Engineer: The site on this bacterial MmcQ/YjbR family DNA-binding protein mixes greasy side chains with charged ones, largely on helices and loops. A binder has to cover the first kind without stripping water from the second and leaving them unpaired. Ours is a nanobody, with residues numbered sequentially along each chain rather than by an antibody scheme.

The target is: MPKSRKDVTSNERFAKIVKALSGHPGVTPPSDTTQSRKKFGSSGLKINDKIFAMISSKGEFVVKLPEQRVDGLVTSGKGKRFDPGHGRLMKEWLTVETTSEKVWLQLAKEAMEFVASKT

The starting binder is: EVQLVESGGGLVQPGRSLTLSCAASGFTVATKLMGWYRQAPGKQRELVAAIGIFSSKYIDSVRGRFTISRDNAKNSIYLQMNSLRPEDTALYYCARSAGYEVEGFEGDYWGQGTQVTVSS

Co-folded model of the target and the binder:
Amino acid sequence: MPKSRKDVTSNERFAKIVKALSGHPGVTPPSDTTQSRKKFGSSGLKINDKIFAMISSKGEFVVKLPEQRVDGLVTSGKGKRFDPGHGRLMKEWLTVETTSEKVWLQLAKEAMEFVASKT
Amino acid sequence: EVQLVESGGGLVQPGRSLTLSCAASGFTVATKLMGWYRQAPGKQRELVAAIGIFSSKYIDSVRGRFTISRDNAKNSIYLQMNSLRPEDTALYYCARSAGYEVEGFEGDYWGQGTQVTVSS
Repeated sequence: MPKSRKDVTSNERFAKIVKALSGHPGVTPPSDTTQSRKKFGSSGLKINDKIFAMISSKGEFVVKLPEQRVDGLVTSGKGKRFDPGHGRLMKEWLTVETTSEKVWLQLAKEAMEFVASKT
Repeated sequence: EVQLVESGGGLVQPGRSLTLSCAASGFTVATKLMGWYRQAPGKQRELVAAIGIFSSKYIDSVRGRFTISRDNAKNSIYLQMNSLRPEDTALYYCARSAGYEVEGFEGDYWGQGTQVTVSS
């Protein structure tokens, strides 16, 4: 008898990341927990008012990392460059291609540190 | 203007403890990668400890003896130095990193330093 569910949804997984990180200084959770439309950044986590992690309108987990880090993760098959639309790939945004909550949390923490360093 | 002001150095006997302090102004330490460097006479400056939002790093010679910490309310970082040895003698500098990873610490601002001398 096969198991009927494989993993939690991307939104449920992201909510756990939000809960884990929202207690840190300067972190702002997503302003609207009701996700009714596929709008870029509507569910974004922010550090010092800058988004570092989010769920895209396509339901993908997206994090902001240095270009060199994004390049390395793409080359090793751990993600792809984020395309917010119209084929213009973002140099400092990674679409994460695993459903591992541990990987998501690790990358979100790294993104948080990166974005915080720029303020 | 970014400023880092170190204090707490002094002359101590081997085996004793000191706490170094670094008061920061012009930015908030809570979300920055911060660290302590030291430079002994005739030696290159070396990173001793770094603290990021989620983790800390220490060089092997101080691991278990030194502890870096952060006090967000005082906008300060500290280095607790226990079991001091003569080879810990150095001018200690507080530093802020341009980067974000403890493993890739590169200081872009630092203070004037505070002298620690460990001698019998």

Analyst: Every structure here is a computed model of target and binder, and every outcome is a prediction, not a measurement. Each step mutates the best design so far, the reference, and is compared with it.

Engineer: What happens with Phe54Tyr, in the binder's CDR2?

Analyst: Predicted affinity decreases sharply. Phe54 nestles among the target's Leu21, His24, Lys109, Met112 and Glu113, whereas the tyrosine variant has no reliable placement, so its contacts are unknown. Only a hydroxyl is added, which suggests the patch has no room or no partner for it.

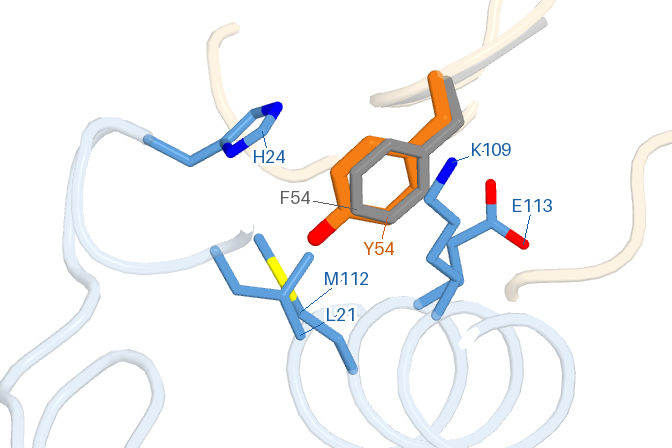
Phe54Tyr overlaid on the reference pose, with the old side chain gray, the new one orange, and target Leu21, His24, Lys109, Met112 and Glu113 blue. The close-ups each come from a single predicted structure, whose polar contacts are dashed; the text counts only contacts that most of the models share.

Engineer: And Phe54Ile+Tyr100Phe, which also alters CDR3?

Analyst: It scores far below the reference. The binder's Tyr100 normally lies against target Pro66, Glu110, Glu113 and Phe114, and hydrogen-bonds to Glu110. Phenylalanine cannot make that bond, and isoleucine replaces the flat ring at 54 with a smaller, branched shape. No dependable complex emerges, and either change could be responsible.

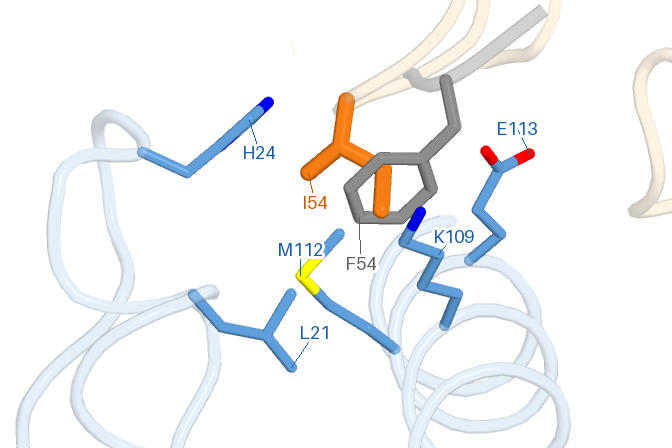
Phe54Ile among target Leu21, His24, Lys109, Met112 and Glu113.

Engineer: What about Thr31Pro, in CDR1?

Analyst: The calculation strongly disfavors it. Thr31 touches target Ile47 and hydrogen-bonds to Asn48, but with proline the binder's position is uncertain. Proline lacks both the hydroxyl and the backbone NH, and its rigidity may reshape the loop.

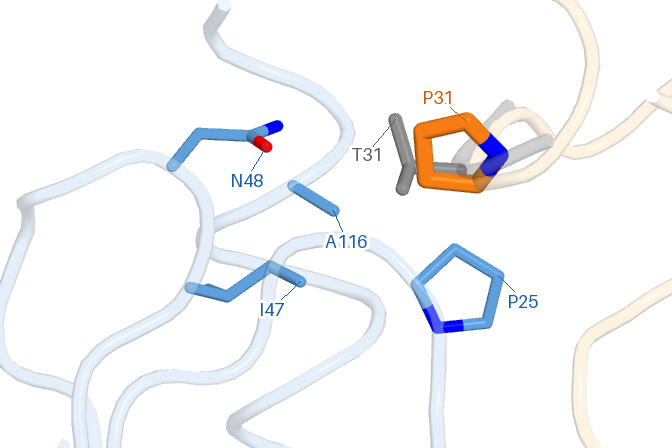
Thr31Pro on the reference pose, near target Pro25, Ile47, Asn48 and Ala116.

Engineer: How does Phe54Tyr+Tyr100Thr fare?

Analyst: It is predicted to weaken binding greatly, and the model cannot place it with confidence. Threonine is probably too short to cover the target's Pro66 and Phe114 as Tyr100 does. Still, Phe54Tyr causes a large drop alone, so the threonine's share is unknown.

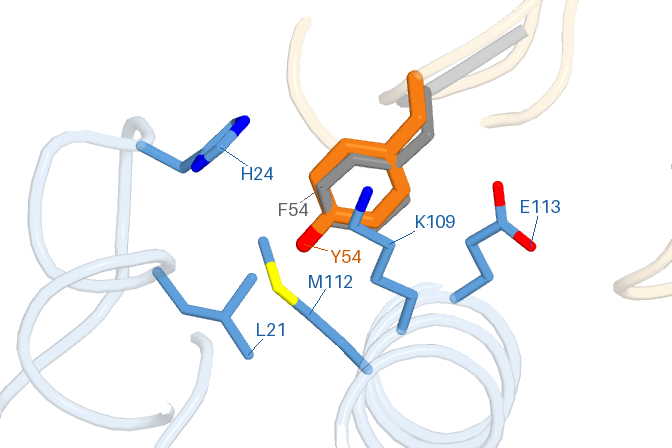
Phe54Tyr on the reference pose, beside target Leu21, His24 and Met112.

Engineer: Take Phe54His+Gly99His.

Analyst: That scores far below the reference, with no trustworthy pose. Histidine keeps a ring at 54, but a smaller, more polar one that may suit target Leu21 and Met112 poorly. In CDR3, Gly99 only grazes target Ser117, and a side chain there could crowd or stiffen the loop. The two effects cannot be separated.

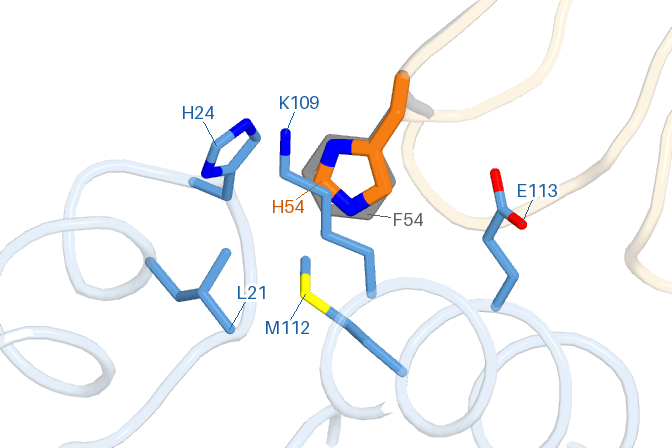
Phe54His on the reference pose, with target Leu21, His24 and Met112.

Engineer: What does Thr31Tyr do?

Analyst: Predicted affinity decreases, though less severely than with proline. Threonine's fit against target Ile47 and Asn48 gives way to an uncertain pose. A large ring may be hard to accommodate where a compact polar group sits.

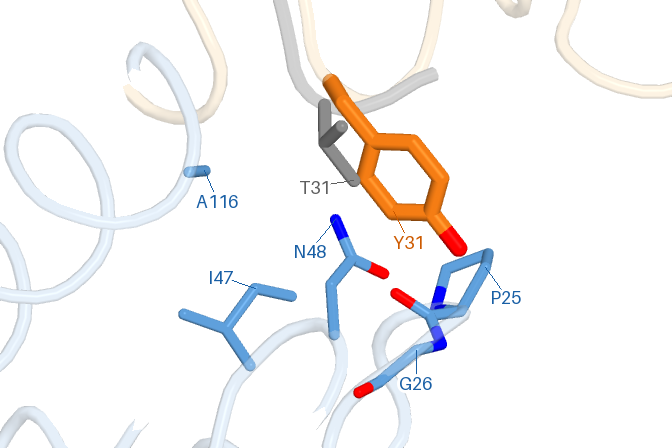
Thr31Tyr near target Pro25, Gly26, Ile47, Asn48 and Ala116.

Engineer: And next door, Lys32Asp?

Analyst: It is heavily disfavored. Lys32 hydrogen-bonds to the target backbone at Ala116, Ser117 and Thr119, where a helix ends, while the aspartate variant finds no convincing position. Helix ends of this kind expose carbonyl oxygens, which plausibly welcome a long, positive donor and repel a short acid.

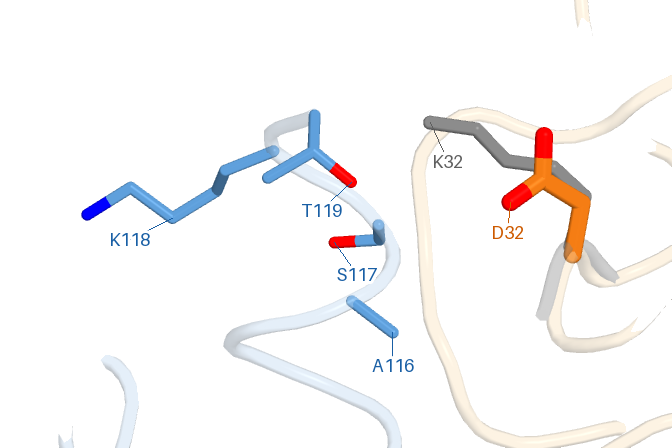
Lys32Asp on the reference pose, by target Ala116, Ser117, Lys118 and Thr119.

Engineer: What comes of Thr31Trp+Ile53Trp?

Analyst: Predicted affinity falls steeply. Thr31 sits by target Ile47 and Asn48, and Ile53, in CDR2, rests on Met112 and Glu113. With both tryptophans the docking becomes unreliable. Excess bulk is a reasonable guess, at either position or both.

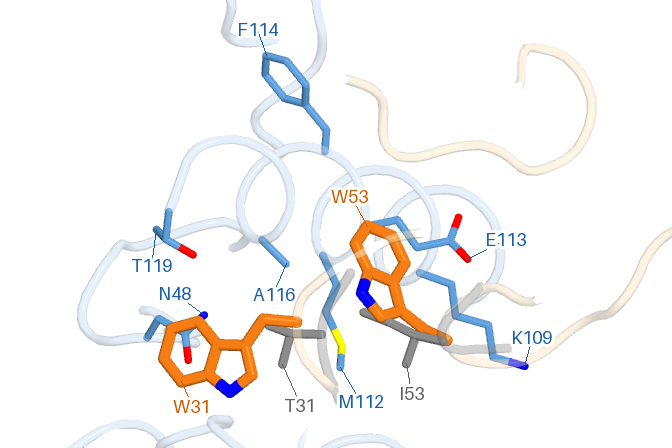
Thr31Trp+Ile53Trp on the reference pose, with target Asn48, Met112, Glu113 and Ala116.

Engineer: How about Phe54Arg?

Analyst: It scores far below the reference, which is still the starting design. Arginine could in principle pair with target Glu113, but no credible pose supports that. It probably sacrifices the ring's packing on Leu21 and Met112 while bringing positive charge near Lys109.

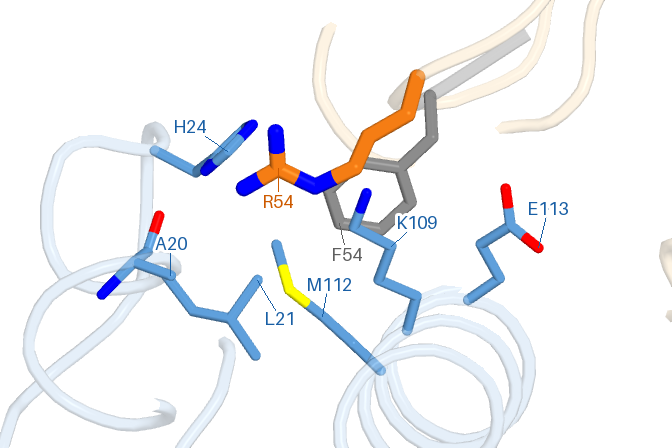
Phe54Arg on the reference pose, among target Leu21, His24, Lys109, Met112 and Glu113.

Engineer: What of Gly52Ser+Lys57Tyr, both in CDR2?

Analyst: The pair is predicted to strengthen binding and becomes the reference. Gly52 has no lasting contact with the target, whereas Ser52 hydrogen-bonds to Glu113. A small hydroxyl may satisfy an acid that the surrounding binder residues partly cover. Position 57 makes no consistent contact before or after, so serine offers the more visible explanation, but neither mutation is tested alone.

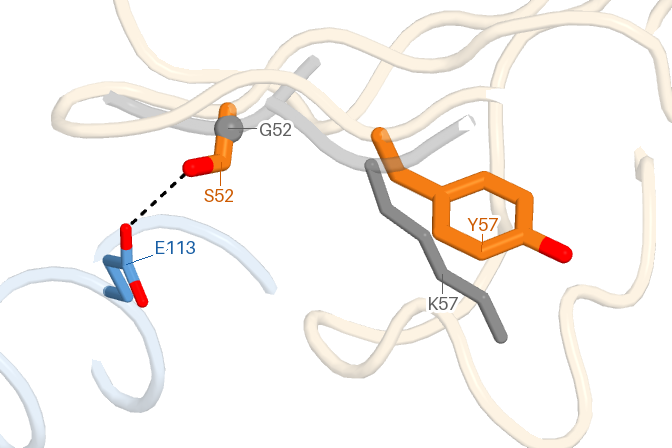
Gly52Ser+Lys57Tyr with target Glu113.

Engineer: On that background, what does Thr31Asn give?

Analyst: Predicted affinity is essentially unchanged, and threonine stays. In this reference Thr31 hydrogen-bonds to target Asn48. Asn31 instead bonds to the backbone of Pro25 and leans on Ile47. It looks like an even trade between compact polar side chains.

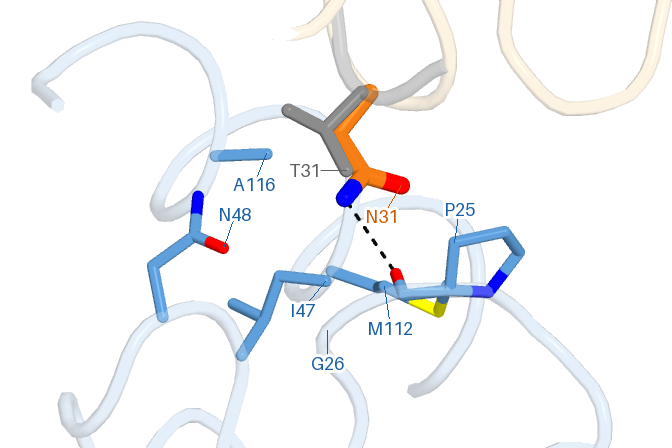
Thr31Asn near target Pro25, Ile47 and Asn48.

Engineer: And Phe54Tyr+Tyr100Ser?

Analyst: The calculation strongly disfavors it and yields no reliable arrangement. Serine removes the ring that covers target Pro66, Glu113 and Phe114, while Tyr54 again brings a hydroxyl to the patch around Leu21 and Met112. That hydroxyl could account for the drop by itself.

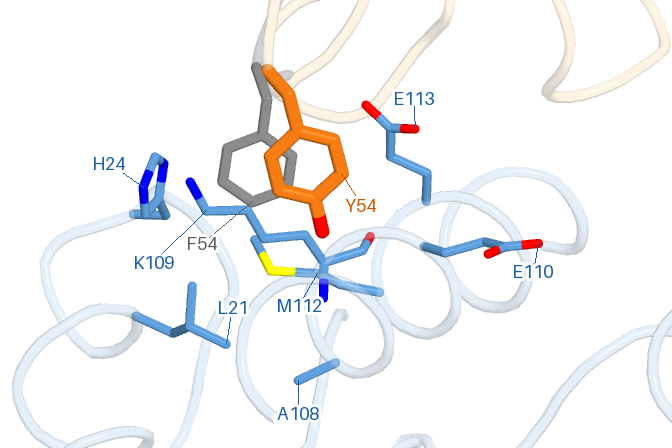
Phe54Tyr on the reference pose, near target Leu21, His24, Lys109 and Met112.

Engineer: What does Glu101Lys do in CDR3?

Analyst: Predicted affinity increases, and the mutation is carried forward. Glu101 has no persistent contact in the reference, and in the starting model it lies near another acid, target Glu110. Lys101 forms a salt bridge with Glu110, and the binder's Tyr100 regains its hydrogen bond to the same residue. The lysine also approaches the target's positive Arg69, but the gains apparently outweigh that repulsion.

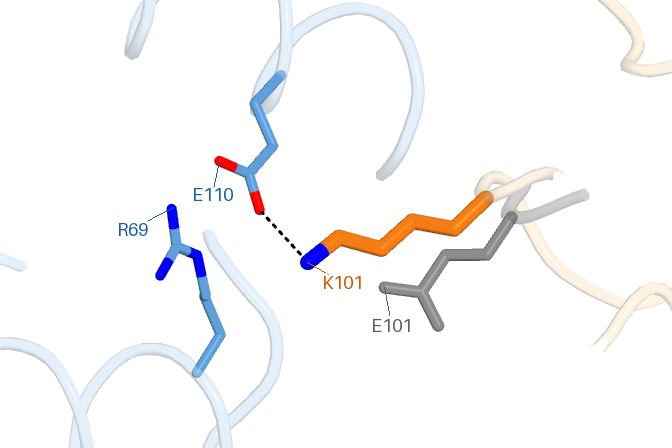
Glu101Lys with target Arg69 and Glu110.

Engineer: How does Phe54Tyr+Tyr100Pro compare?

Analyst: It is predicted to weaken binding by a wide margin, and its placement is unresolved. Proline cannot reproduce Tyr100's aromatic packing or its bond to target Glu110, and may bend CDR3. With Phe54 also replaced, though, proline's own cost stays hidden.

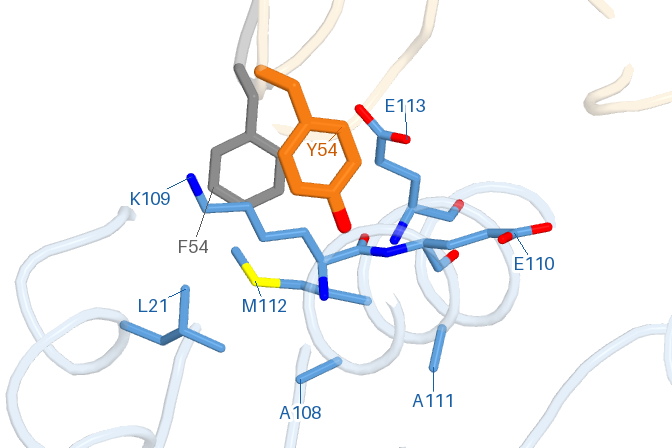
Phe54Tyr on the reference pose, beside target Leu21, Lys109, Met112 and Glu113.

Engineer: What about Ala98Gly, in CDR3?

Analyst: It scores about level with the reference and is not kept. Either residue merely brushes target Ser117, so the methyl group seems to matter little. Elsewhere, a backbone hydrogen bond appears between the binder's Phe54 and target Glu113, while the binder's Ile53 loses a contact it has in the reference with target His24.

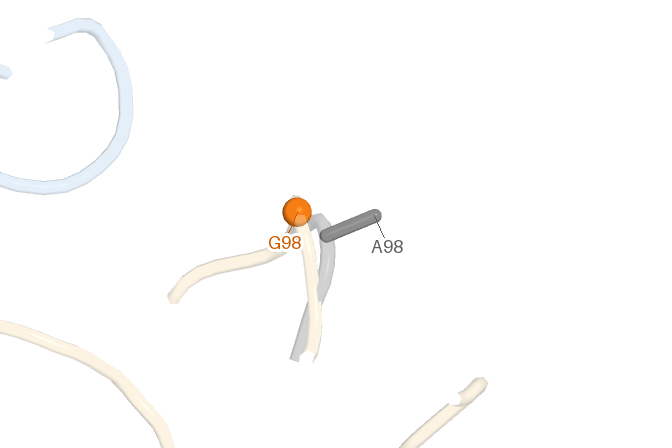
Ala98Gly in close-up, with no target residue near enough to draw.

Engineer: And Ser56Thr+Ala98Asn?

Analyst: This scores above the reference and replaces it. Position 56, in CDR2, has no stable target contact either way, and Asn98 only skims Ser117, as alanine does. Phe54 gains the backbone hydrogen bond with target Glu113, while Lys32 loses its bond to Ser117 and Ile53 its contact with His24. Much the same shifts accompany Ala98Gly without benefit, so the contacts do not explain the gain, and neither mutation can be singled out.

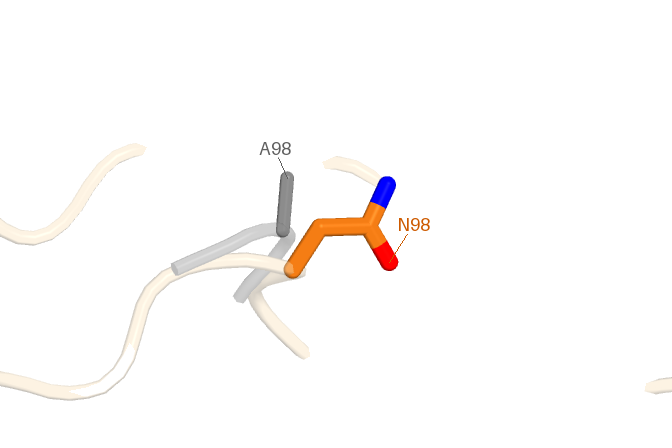
Ala98Asn in close-up, with no target residue near enough to draw.

Engineer: Which design comes out best overall?

Analyst: The one carrying Gly52Ser+Ser56Thr+Lys57Tyr+Ala98Asn+Glu101Lys. It scores far above the start, and its interface is predicted with moderate confidence.

Its sequence is: EVQLVESGGGLVQPGRSLTLSCAASGFTVATKLMGWYRQAPGKQRELVAAISIFSTYYIDSVRGRFTISRDNAKNSIYLQMNSLRPEDTALYYCARSNGYKVEGFEGDYWGQGTQVTVSS

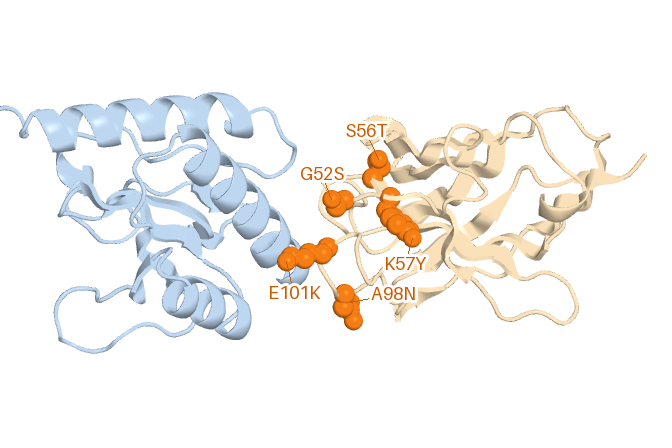
The final complex, with the target pale blue, the binder pale orange, and side chains that differ from the start as orange spheres.

Engineer: So what does this target want from a binder?

Analyst: The predictions favor a nonpolar center, with Phe54 on the target patch around Leu21, His24 and Met112, and Ile53 beside it. Tyr100 covers target Pro66 and Phe114 and bonds to Glu110, although neither it nor Ile53 is ever changed alone. Around these, the models favor partners for the target's oxygens: Lys32 for the backbone at the helix end, Lys101 for Glu110, and probably a small donor such as Ser52 for Glu113. Position 31 suits a compact polar residue, threonine or asparagine. Thr56, Tyr57 and Asn98 arrive in favored pairs but have no clear interface role.

The calculations argue against a hydroxyl or a positive charge at 54, and no variant lacking that phenylalanine holds up. They also disfavor proline or a bulky ring at 31, and an acid in place of lysine at 32 or 101.